Interviewer: What is the target, and which part of it does the nanobody meet? The two sequences are these.
Target, translation initiation factor 6 from Thermoplasmata archaeon (possibly one domain of it): MPVGRALFGGSPYLGVHLRATDSAAILPPSTPAALQHEVERLLGVRAHRTTVCDSELVGPLLAMNSNGAVVGDTIDVVERAVLERIVPVVVIRARQNALGNNLLANDHGALAHPELSDVAIGKIAEALGVPVHRGTLGGLGTVGMAGLATNRGVVVHPKATEHEVAFAGEVLGVPVHRSTANFGVPVVGACAIANSRAFITGRPTTPVEISHLQEGLAIFD
Starting nanobody: EVQLVESGGGLVQPGGSLRLSCAASGRFFRALPAAWFRQAPGQEREFVAGIGTLRDSTLYADSVRGRFTNSRDNSKNTLYLQMNSLRAEDTAVYYCAAAYSVEISRLPPPSSFDYWGQGTLVTVSS

Predicted complex (target, then binder):
């Protein structure tokens, strides 16, 4: 079953602590070994342990795809070295500096917080190797938490408008579906991690929500 | 690092056609907004046509709308400018330009572009 349910130290917000792509997972150093093994088994990737910008909140602080990673300007040399073993790392100076909150990316495109500057957008596009366009999901600029994207599908905030859904699909190049996770939480990117092979969601996620996530991320038995 | 190389310029009579090509080096061409500029003798560089990275993001200067068609082929990393119904006032050196940070939804100034080709001369003369 390419579906997991988990807690991170009692928290159902896996996407706040973890980041994953089709080639790697990034976990904070405090991640329980059992959770690391589950991430590696389900997602089929090697996990790497590091803080980002001196924080264990890896999800909000890191945006990453197969081509590169973007982080804020407080990244230290040890953290950067861990990430550089996987992909090139680019430091972004921006007022909206929680780059994992503010970007929703795959290997086809990226949706970005509307307040990111043209300079930041250009650097992110060069770093991730994909077109980057500003948008919202459910009216939220924190698209990296309001959505959950893979190279096969995207799941977004249930209040995303028809325009937001269509635009996200055009930018990210894959089908987009609406759902919640963790028993009605609308910021699905905060609740779960995913790649093309599997997803792992917070334990309170209901069977109906799991069915919607499976359809939206194109993850089937 | 992106490198741009234009080709296809030459001498043509009024009413004729030319197709310019701009070959780009680099892995991420499809992520790269691009444009054509031109510079006539004694004039400033002016925007001709631009193409973004999202569908329907083509922009034309008023002086060329309906006569020129901008396109790109991401599989060949090439930008094209098809120029039809050429006029003497189209005589110029044509430049290909690109930048990750430029928005092709308004007439962008030359200073918005980071990468430039060497130019190709188009002469329209009877």
């Amino acid at each position: 079953m390419p579906v997991g349910r988990a807690l991170f130290g009692g928290s159902p917000y896996l996407g706040v602590h973890l980041r994953a792509t089709d080639s790697a997972a990034i976990l904070p150093p405090s991640t329980p070994a059992a959770l690391q093994h589950e991430v590696e088994r389900l997602l089929g990737v090697r996990a790497h342990r590091t803080t980002v910008c001196d924080s264990e909140l890896v999800g909000p602080l890191l945006a990453m795809n197969s081509n590169g990673a973007v982080v804020g300007d407080t990244i230290d040399v040890v953290e950067r070295a861990v990430l550089e073993r996987i992909v090139p790392v680019v430091v972004i100076r921006a007022r909206q500096n929680a780059l994992g909150n503010n970007l929703l990316a795959n290997d086809h495109g990226a949706l970005a917080h509307p307040e990111l500057s043209d300079v930041a957008i250009g650097k992110i596009a060069e770093a991730l190797g994909v077109p980057v366009h500003r948008g919202t999901l459910g009216g939220l600029g924190t698209v990296g938490m309001a959505g959950l994207a893979t190279n096969r599908g995207v799941v977004v905030h249930p209040k995303a408008t028809e325009h937001e859904v269509a635009f996200a699909g055009e930018v990210l190049g894959v089908p987009v579906h609406r759902s919640t996770a963790n028993f009605g939480v609308p910021v699905v990117g905060a609740c779960a991690i995913a790649n093309s092979r599997a997803f792992i969601t917070g334990r309170p996620t209901t069977p109906v929500e799991i069915s919607h996530l499976q359809e939206g991320l194109a993850i089937f038995d | 690092e992106v490198q741009l190389v234009e080709s296809g310029g030459g001498l043509v009579q009024p009413g004729g056609s030319l197709r310019l090509s701009c070959a780009a080096s680099g892995r991420f061409f499809r992520a790269l907004p691009a444009a054509w500029f031109r510079q006539a003798p004694g004039q400033e560089r002016e925007f001709v046509a631009g193409i973004g990275t999202l569908r329907d993001s083509t922009l034309y200067a008023d002086s060329v709308r309906g006569r020129f068609t901008n396109s790109r082929d991401n599989s060949k990393n090439t930008l094209y400018l098809q120029m039809n119904s050429l006029r003497a006032e189209d005589t110029a050196v044509y430049y290909c330009a690109a930048a990750y940070s430029v928005e092709i939804s308004r007439l962008p100034p030359p200073s918005s572009f980071d990468y430039w080709g060497q130019g190709t001369l188009v002469t329209v003369s009877s």

Designer: The target is the archaeal relative of eIF6, a protein known for binding the large ribosomal subunit. The site combines two helical stretches, one around Gly122 and Glu126 and one around Glu170, with the strand residues Val132 to Arg134 and loops carrying Asn67, His108 and Gly129 to Pro131. Everything we discuss, poses and affinities alike, is computed by a structure prediction model, and no experiment has tested it. Residues are numbered straight along each chain, not by an antibody scheme.

Interviewer: How does the starting nanobody sit there?

Designer: In CDR1, Phe28 rests on the target's Asn67 and Gly129, Arg30 hydrogen-bonds to the backbone of Asp107 and His108, and Ala31 touches Val130 and Pro131. In CDR2, Thr53 meets Pro131 and hydrogen-bonds to His133, while Leu54 lies against His133, Glu170 and Val171. In CDR3, Tyr100 covers Gly122, Ala125 and Glu126, and Ser101 touches Asp118.

Interviewer: The first design has three mutations: Phe28 to Gln, Arg55 to Gly and Ser101 to Lys. What happens?

Designer: Predicted affinity falls sharply, so the parent sequence stays as it is. Phe28 had its contacts with Asn67 and Gly129, Ser101 touched Asp118, and Arg55 in CDR2 only grazed Glu170. The new complex isn't placed with confidence, so the replacement contacts can't be read. Losing the aromatic ring at 28 may contribute, but the three changes can't be separated.

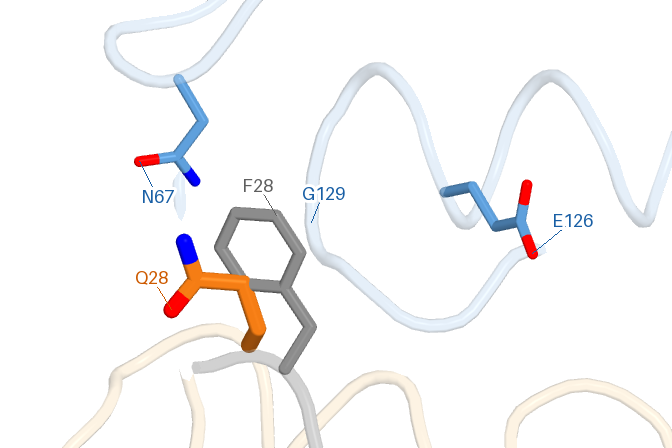
Phe28 to Gln, with the old side chain in gray, the new one in orange and the target's Asn67, Glu126 and Gly129 in blue. In every panel, a dashed line is a polar contact in that particular model; only those that persist from model to model count as bonds in the text.

Interviewer: Next, Tyr100 to Trp alone, in CDR3. Does a bigger ring matter?

Designer: Predicted affinity is essentially unchanged, and the parent sequence is kept. Tyr100 lies on the target's Gly122, Ala125 and Glu126, and Trp100 covers the same three. Both side chains are large and aromatic, which probably explains why this helix accepts either.

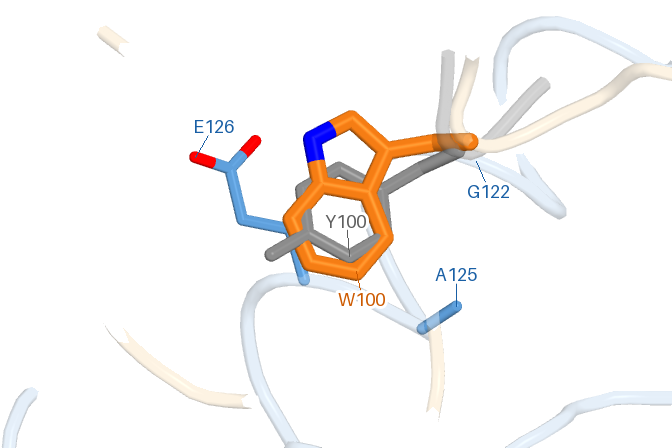
Tyr100 to Trp, beside the target's Gly122, Ala125 and Glu126.

Interviewer: Now Ala34 to Leu, at the end of CDR1. It's a small residue becoming a larger hydrophobic one.

Designer: Predicted affinity rises, and this design becomes the parent sequence. Neither Ala34 nor Leu34 has a steady contact with the target, so the interface doesn't explain the gain. An indirect effect, through the nanobody's own packing, is possible.

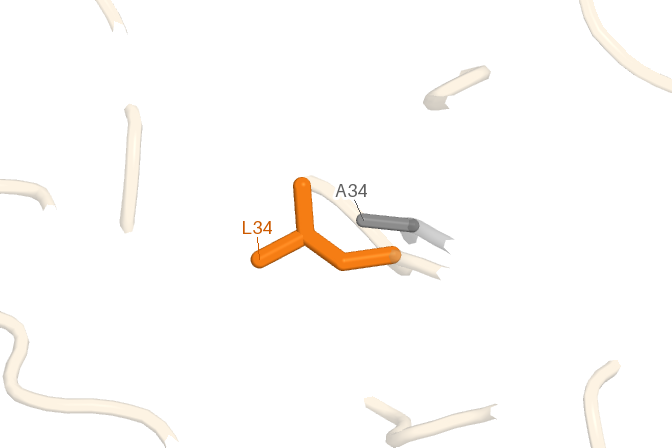
Ala34 to Leu, with no target residue close enough to be drawn.

Interviewer: With Leu34 in place, Asp114 becomes Ala, near the end of CDR3. What does losing that charge do?

Designer: Predicted affinity drops sharply, and the mutation is not carried forward. Asp114 doesn't steadily touch the target, yet without it the complex loses its confident placement. Perhaps the charge helps hold CDR3 in shape, though the contacts can't show that.

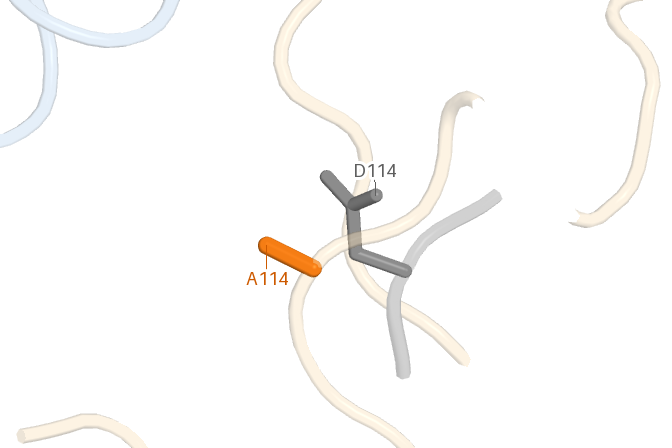
Asp114 to Ala, with no target residue close enough to be drawn.

Interviewer: Asp114 to Ala comes back in the next design, joined by Pro33 to Thr and Tyr100 to Trp. How does the trio do?

Designer: Predicted affinity rises sharply, and all three mutations enter the parent sequence. Trp100 keeps the contacts with Gly122, Ala125 and Glu126 and adds a hydrogen bond to Glu126. Ser101, itself unchanged, now hydrogen-bonds to the backbone of Val132. Thr33 and Ala114 have no steady target contact. Alone, Trp100 made little difference in the starting sequence and Ala114 did harm, so the gain seems to depend on the combination. Which partner makes Ala114 tolerable is unresolved.

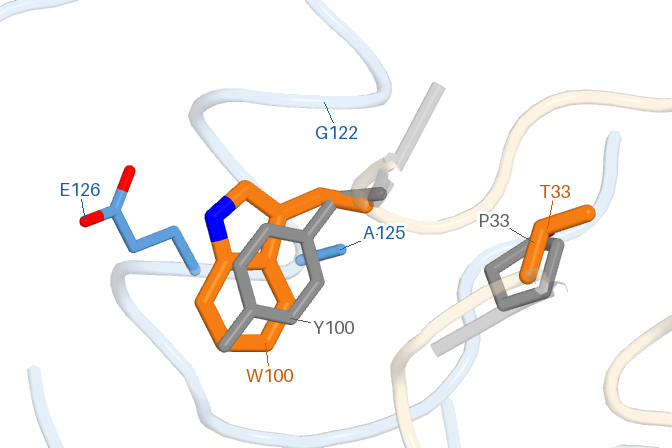
Tyr100 to Trp and Pro33 to Thr, with the target's Gly122, Ala125 and Glu126.

Interviewer: Then Ile104 to Leu, in the middle of CDR3. These are two hydrophobic side chains of the same size.

Designer: Predicted affinity barely moves, and Ile104 stays. Neither version steadily touches the target, and so similar a swap may simply give the interface nothing to respond to.

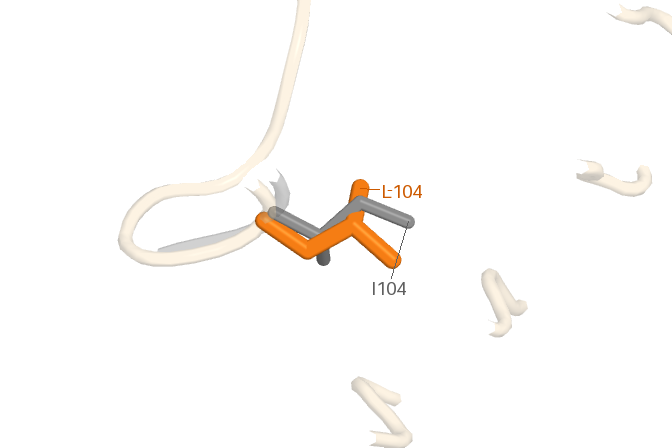
Ile104 to Leu, with no target residue close enough to be drawn.

Interviewer: Back to CDR1, with Phe28 to Leu. It stays hydrophobic but loses the ring. Is that enough?

Designer: No, predicted affinity falls sharply, and Phe28 is retained. The ring had been resting on Asn67 and Gly129, and with Leu28 no confident placement remains to compare. Greasiness alone doesn't seem to suffice here; the likely loss is the broad, flat aromatic surface.

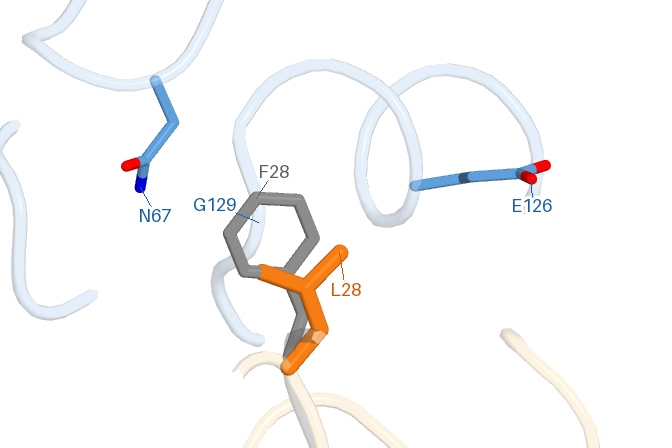
Phe28 to Leu, near the target's Asn67, Glu126 and Gly129.

Interviewer: What about Phe28 to Asp, which puts a negative charge there?

Designer: Again predicted affinity falls sharply, and the parent sequence is unchanged. Asp28 still touches Gly129 but loses Asn67. Elsewhere, Arg30 gains a hydrogen bond to the backbone of Asp107 but leaves Pro131, and Trp100 loses its hydrogen bond to Glu126. A small, charged side chain probably can't replace the ring's hydrophobic surface.

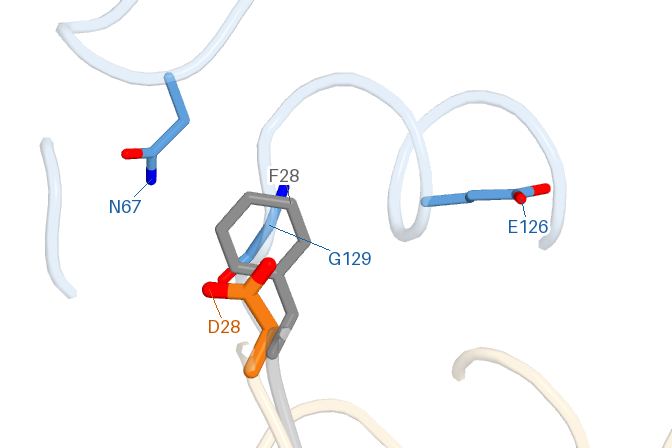
Phe28 to Asp, near the target's Asn67, Glu126 and Gly129.

Interviewer: Phe113 to Leu is next, late in CDR3 and beside Ala114. Does trimming that ring cost anything?

Designer: Predicted affinity rises, and Leu113 joins the parent sequence. Neither residue steadily touches the target. The visible changes are elsewhere: the nanobody's Arg106 forms a salt bridge with the target's Asp118, while Trp100 gives up its contact with Ala125. The new pairing of opposite charges may account for the gain, though how residue 113 brings it about isn't clear.

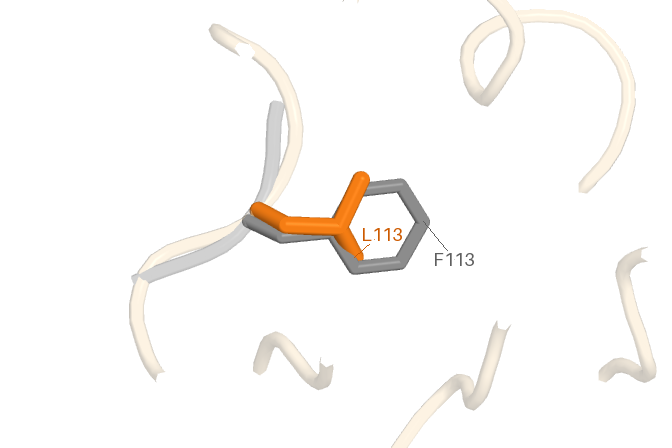
Phe113 to Leu, with no target residue close enough to be drawn.

Interviewer: Ile104 to Leu is now repeated in this newer parent sequence. Does the changed background alter the answer?

Designer: Predicted affinity is about the same once more, so Ile104 remains. Residue 104 still has no steady target contact. Arg55 does pick up a salt bridge with Glu170, yet there is no clear benefit, and the contacts don't say why.

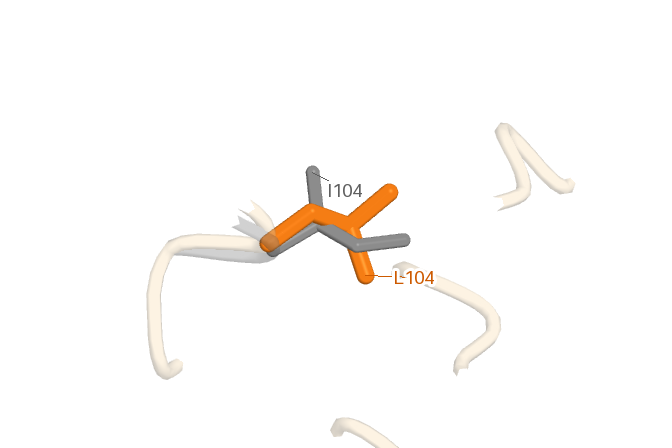
Ile104 to Leu in the newer parent sequence, with no target residue close enough to be drawn.

Interviewer: Trp100 to His follows. Histidine is also aromatic, but smaller and more polar.

Designer: Predicted affinity falls sharply, and Trp100 stays. His100 still lies against Gly122 and Glu126, but the hydrogen bond to Glu126 is gone. Arg55 again gains its salt bridge with Glu170, which doesn't make up for the loss. The smaller ring probably offers too little hydrophobic surface.

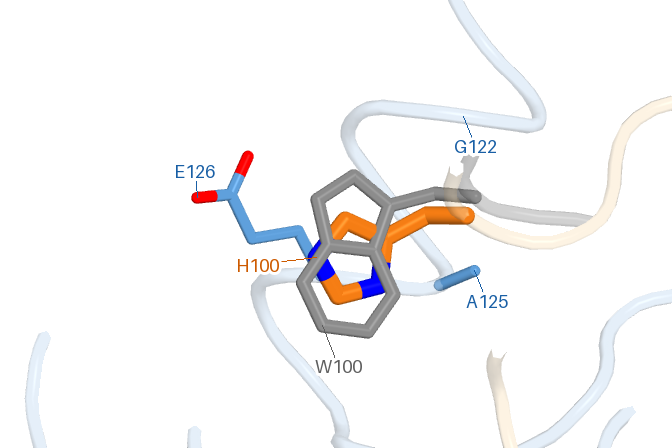
Trp100 to His, beside the target's Gly122, Ala125 and Glu126.

Interviewer: Another triple: Phe28 to Tyr, Thr53 to Ser and Glu103 to Thr. Two of those look mild.

Designer: Even so, predicted affinity falls sharply, and none is kept. In the parent sequence, Phe28 covers Asn67 and Gly129, Thr53 touches Pro131 and hydrogen-bonds to His133, and Glu103 in CDR3 forms a salt bridge with the target's Arg134. The new design has no trustworthy placement. Thr103 cannot carry the charge that pairs with Arg134, which is a plausible part of the loss, but the blame can't be divided.

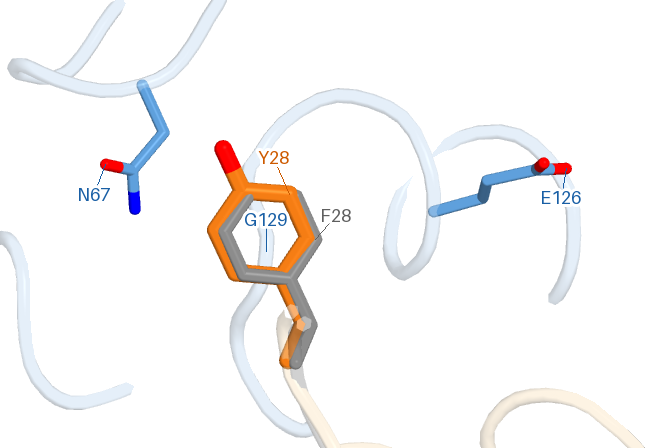
Phe28 to Tyr, near the target's Asn67, Glu126 and Gly129.

Interviewer: Now Thr53 to Asn, Leu54 to Thr and Ser101 to Arg, together.

Designer: Predicted affinity drops sharply here too, and the parent sequence holds. Leu54 had been lying against His133, Phe167, Glu170 and Val171, Thr53 against Pro131 with its hydrogen bond to His133, and Ser101 against Val132 with a hydrogen bond to that residue's backbone. None of the replacements is confidently placed. Swapping Leu54 for a smaller, more polar residue may hurt, but this design doesn't isolate it.

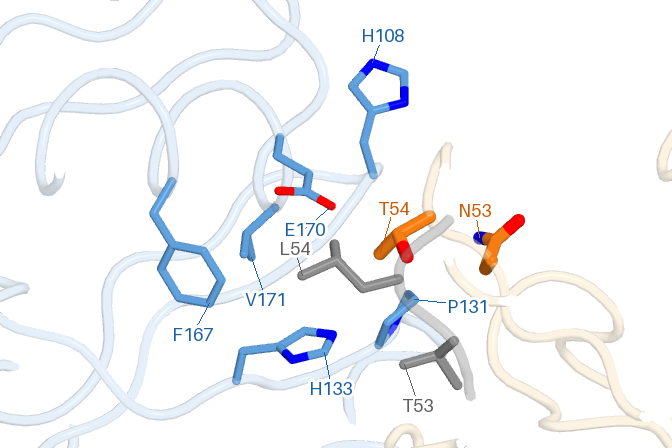
Leu54 to Thr and Thr53 to Asn, around the target's His108, Pro131, His133, Phe167, Glu170 and Val171.

Interviewer: Thr53 to Leu then tests that CDR2 position alone. Can a hydrophobic residue do the job?

Designer: Not as well: predicted affinity falls, though less severely than in the triple, and Thr53 stays. Leu53 keeps the contact with Pro131 but loses the hydrogen bond to His133, which a leucine side chain cannot make. Leu54 also loses Val171, and Glu103 its salt bridge with Arg134. The missing polar group is the likeliest cause.

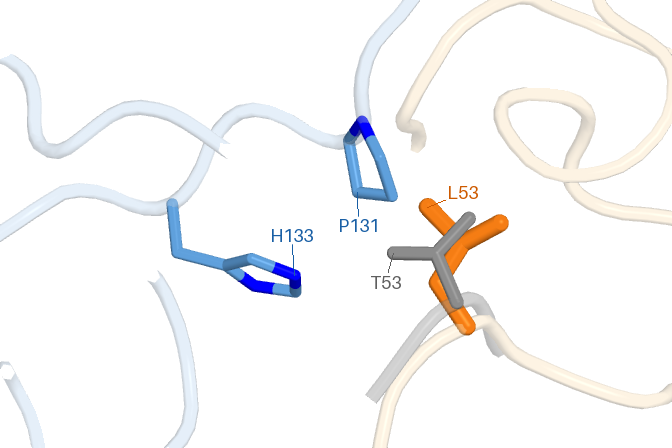
Thr53 to Leu, beside the target's Pro131 and His133.

Interviewer: And Arg30 to Leu, Ser101 to Val and Glu103 to Gln, as one design?

Designer: Predicted affinity falls sharply, and the parent sequence stands. Arg30 hydrogen-bonds to the backbone of His108 and touches His108 and Pro131, Ser101 hydrogen-bonds to the backbone of Val132, and Glu103 pairs with Arg134. The replacements remove two charges and a hydroxyl, so lost polar contacts are a reasonable suspicion, but no confident pose confirms it and no single mutation can be singled out.

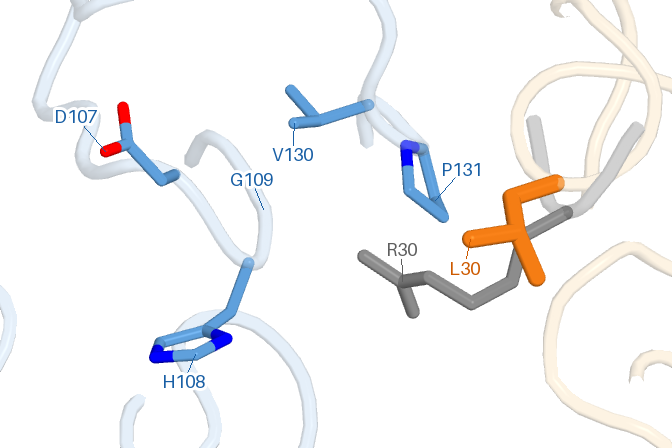
Arg30 to Leu, laid onto the earlier design's pose, with the target's Asp107, His108, Gly109, Val130 and Pro131.

Interviewer: So which design is the best overall?

Designer: The one that gained Leu113. It differs from the start by Pro33 to Thr, Ala34 to Leu, Tyr100 to Trp, Phe113 to Leu and Asp114 to Ala, and its predicted affinity is far higher.
Best design: EVQLVESGGGLVQPGGSLRLSCAASGRFFRALTLAWFRQAPGQEREFVAGIGTLRDSTLYADSVRGRFTNSRDNSKNTLYLQMNSLRAEDTAVYYCAAAWSVEISRLPPPSSLAYWGQGTLVTVSS

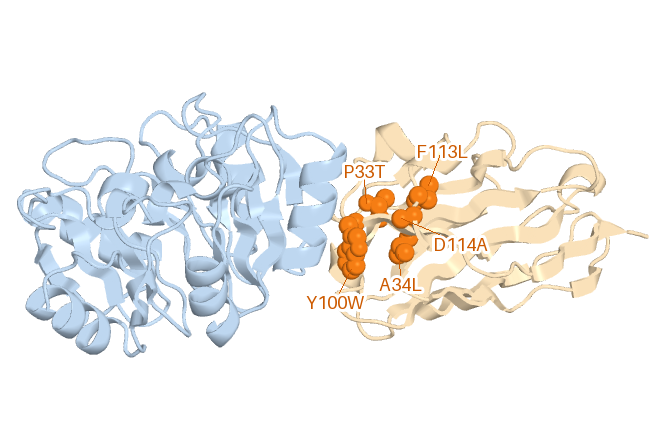
The whole complex, with the target in pale blue, the nanobody in pale orange and the side chains that differ from the start as orange spheres.

Interviewer: What, then, does this target want from a binder?

Designer: The predictions favor a large aromatic at 28, over Asn67 and Gly129: Leu and Asp each fail alone, while Tyr was tried only in company. At 100, Tyr or Trp suits the helix at Gly122 and Glu126, and His does not. Position 53 favors a Thr that reaches both Pro131 and His133; Leu costs affinity even alone.

The rest is less certain, because those positions changed only in groups. It looks sensible to keep Leu54 against Phe167 and Val171, Arg30 at His108, a small Ser101 at Val132, and Glu103 opposite Arg134. Arg106 pairs well with Asp118, although it also sits near Arg134, a like charge.

Avoid stripping out the aromatic, or the groups that match the target's charges and backbone. And don't ignore residues away from the interface: 34 and 113 raise predicted affinity without touching the target, and Ala114 helps or harms depending on its companions.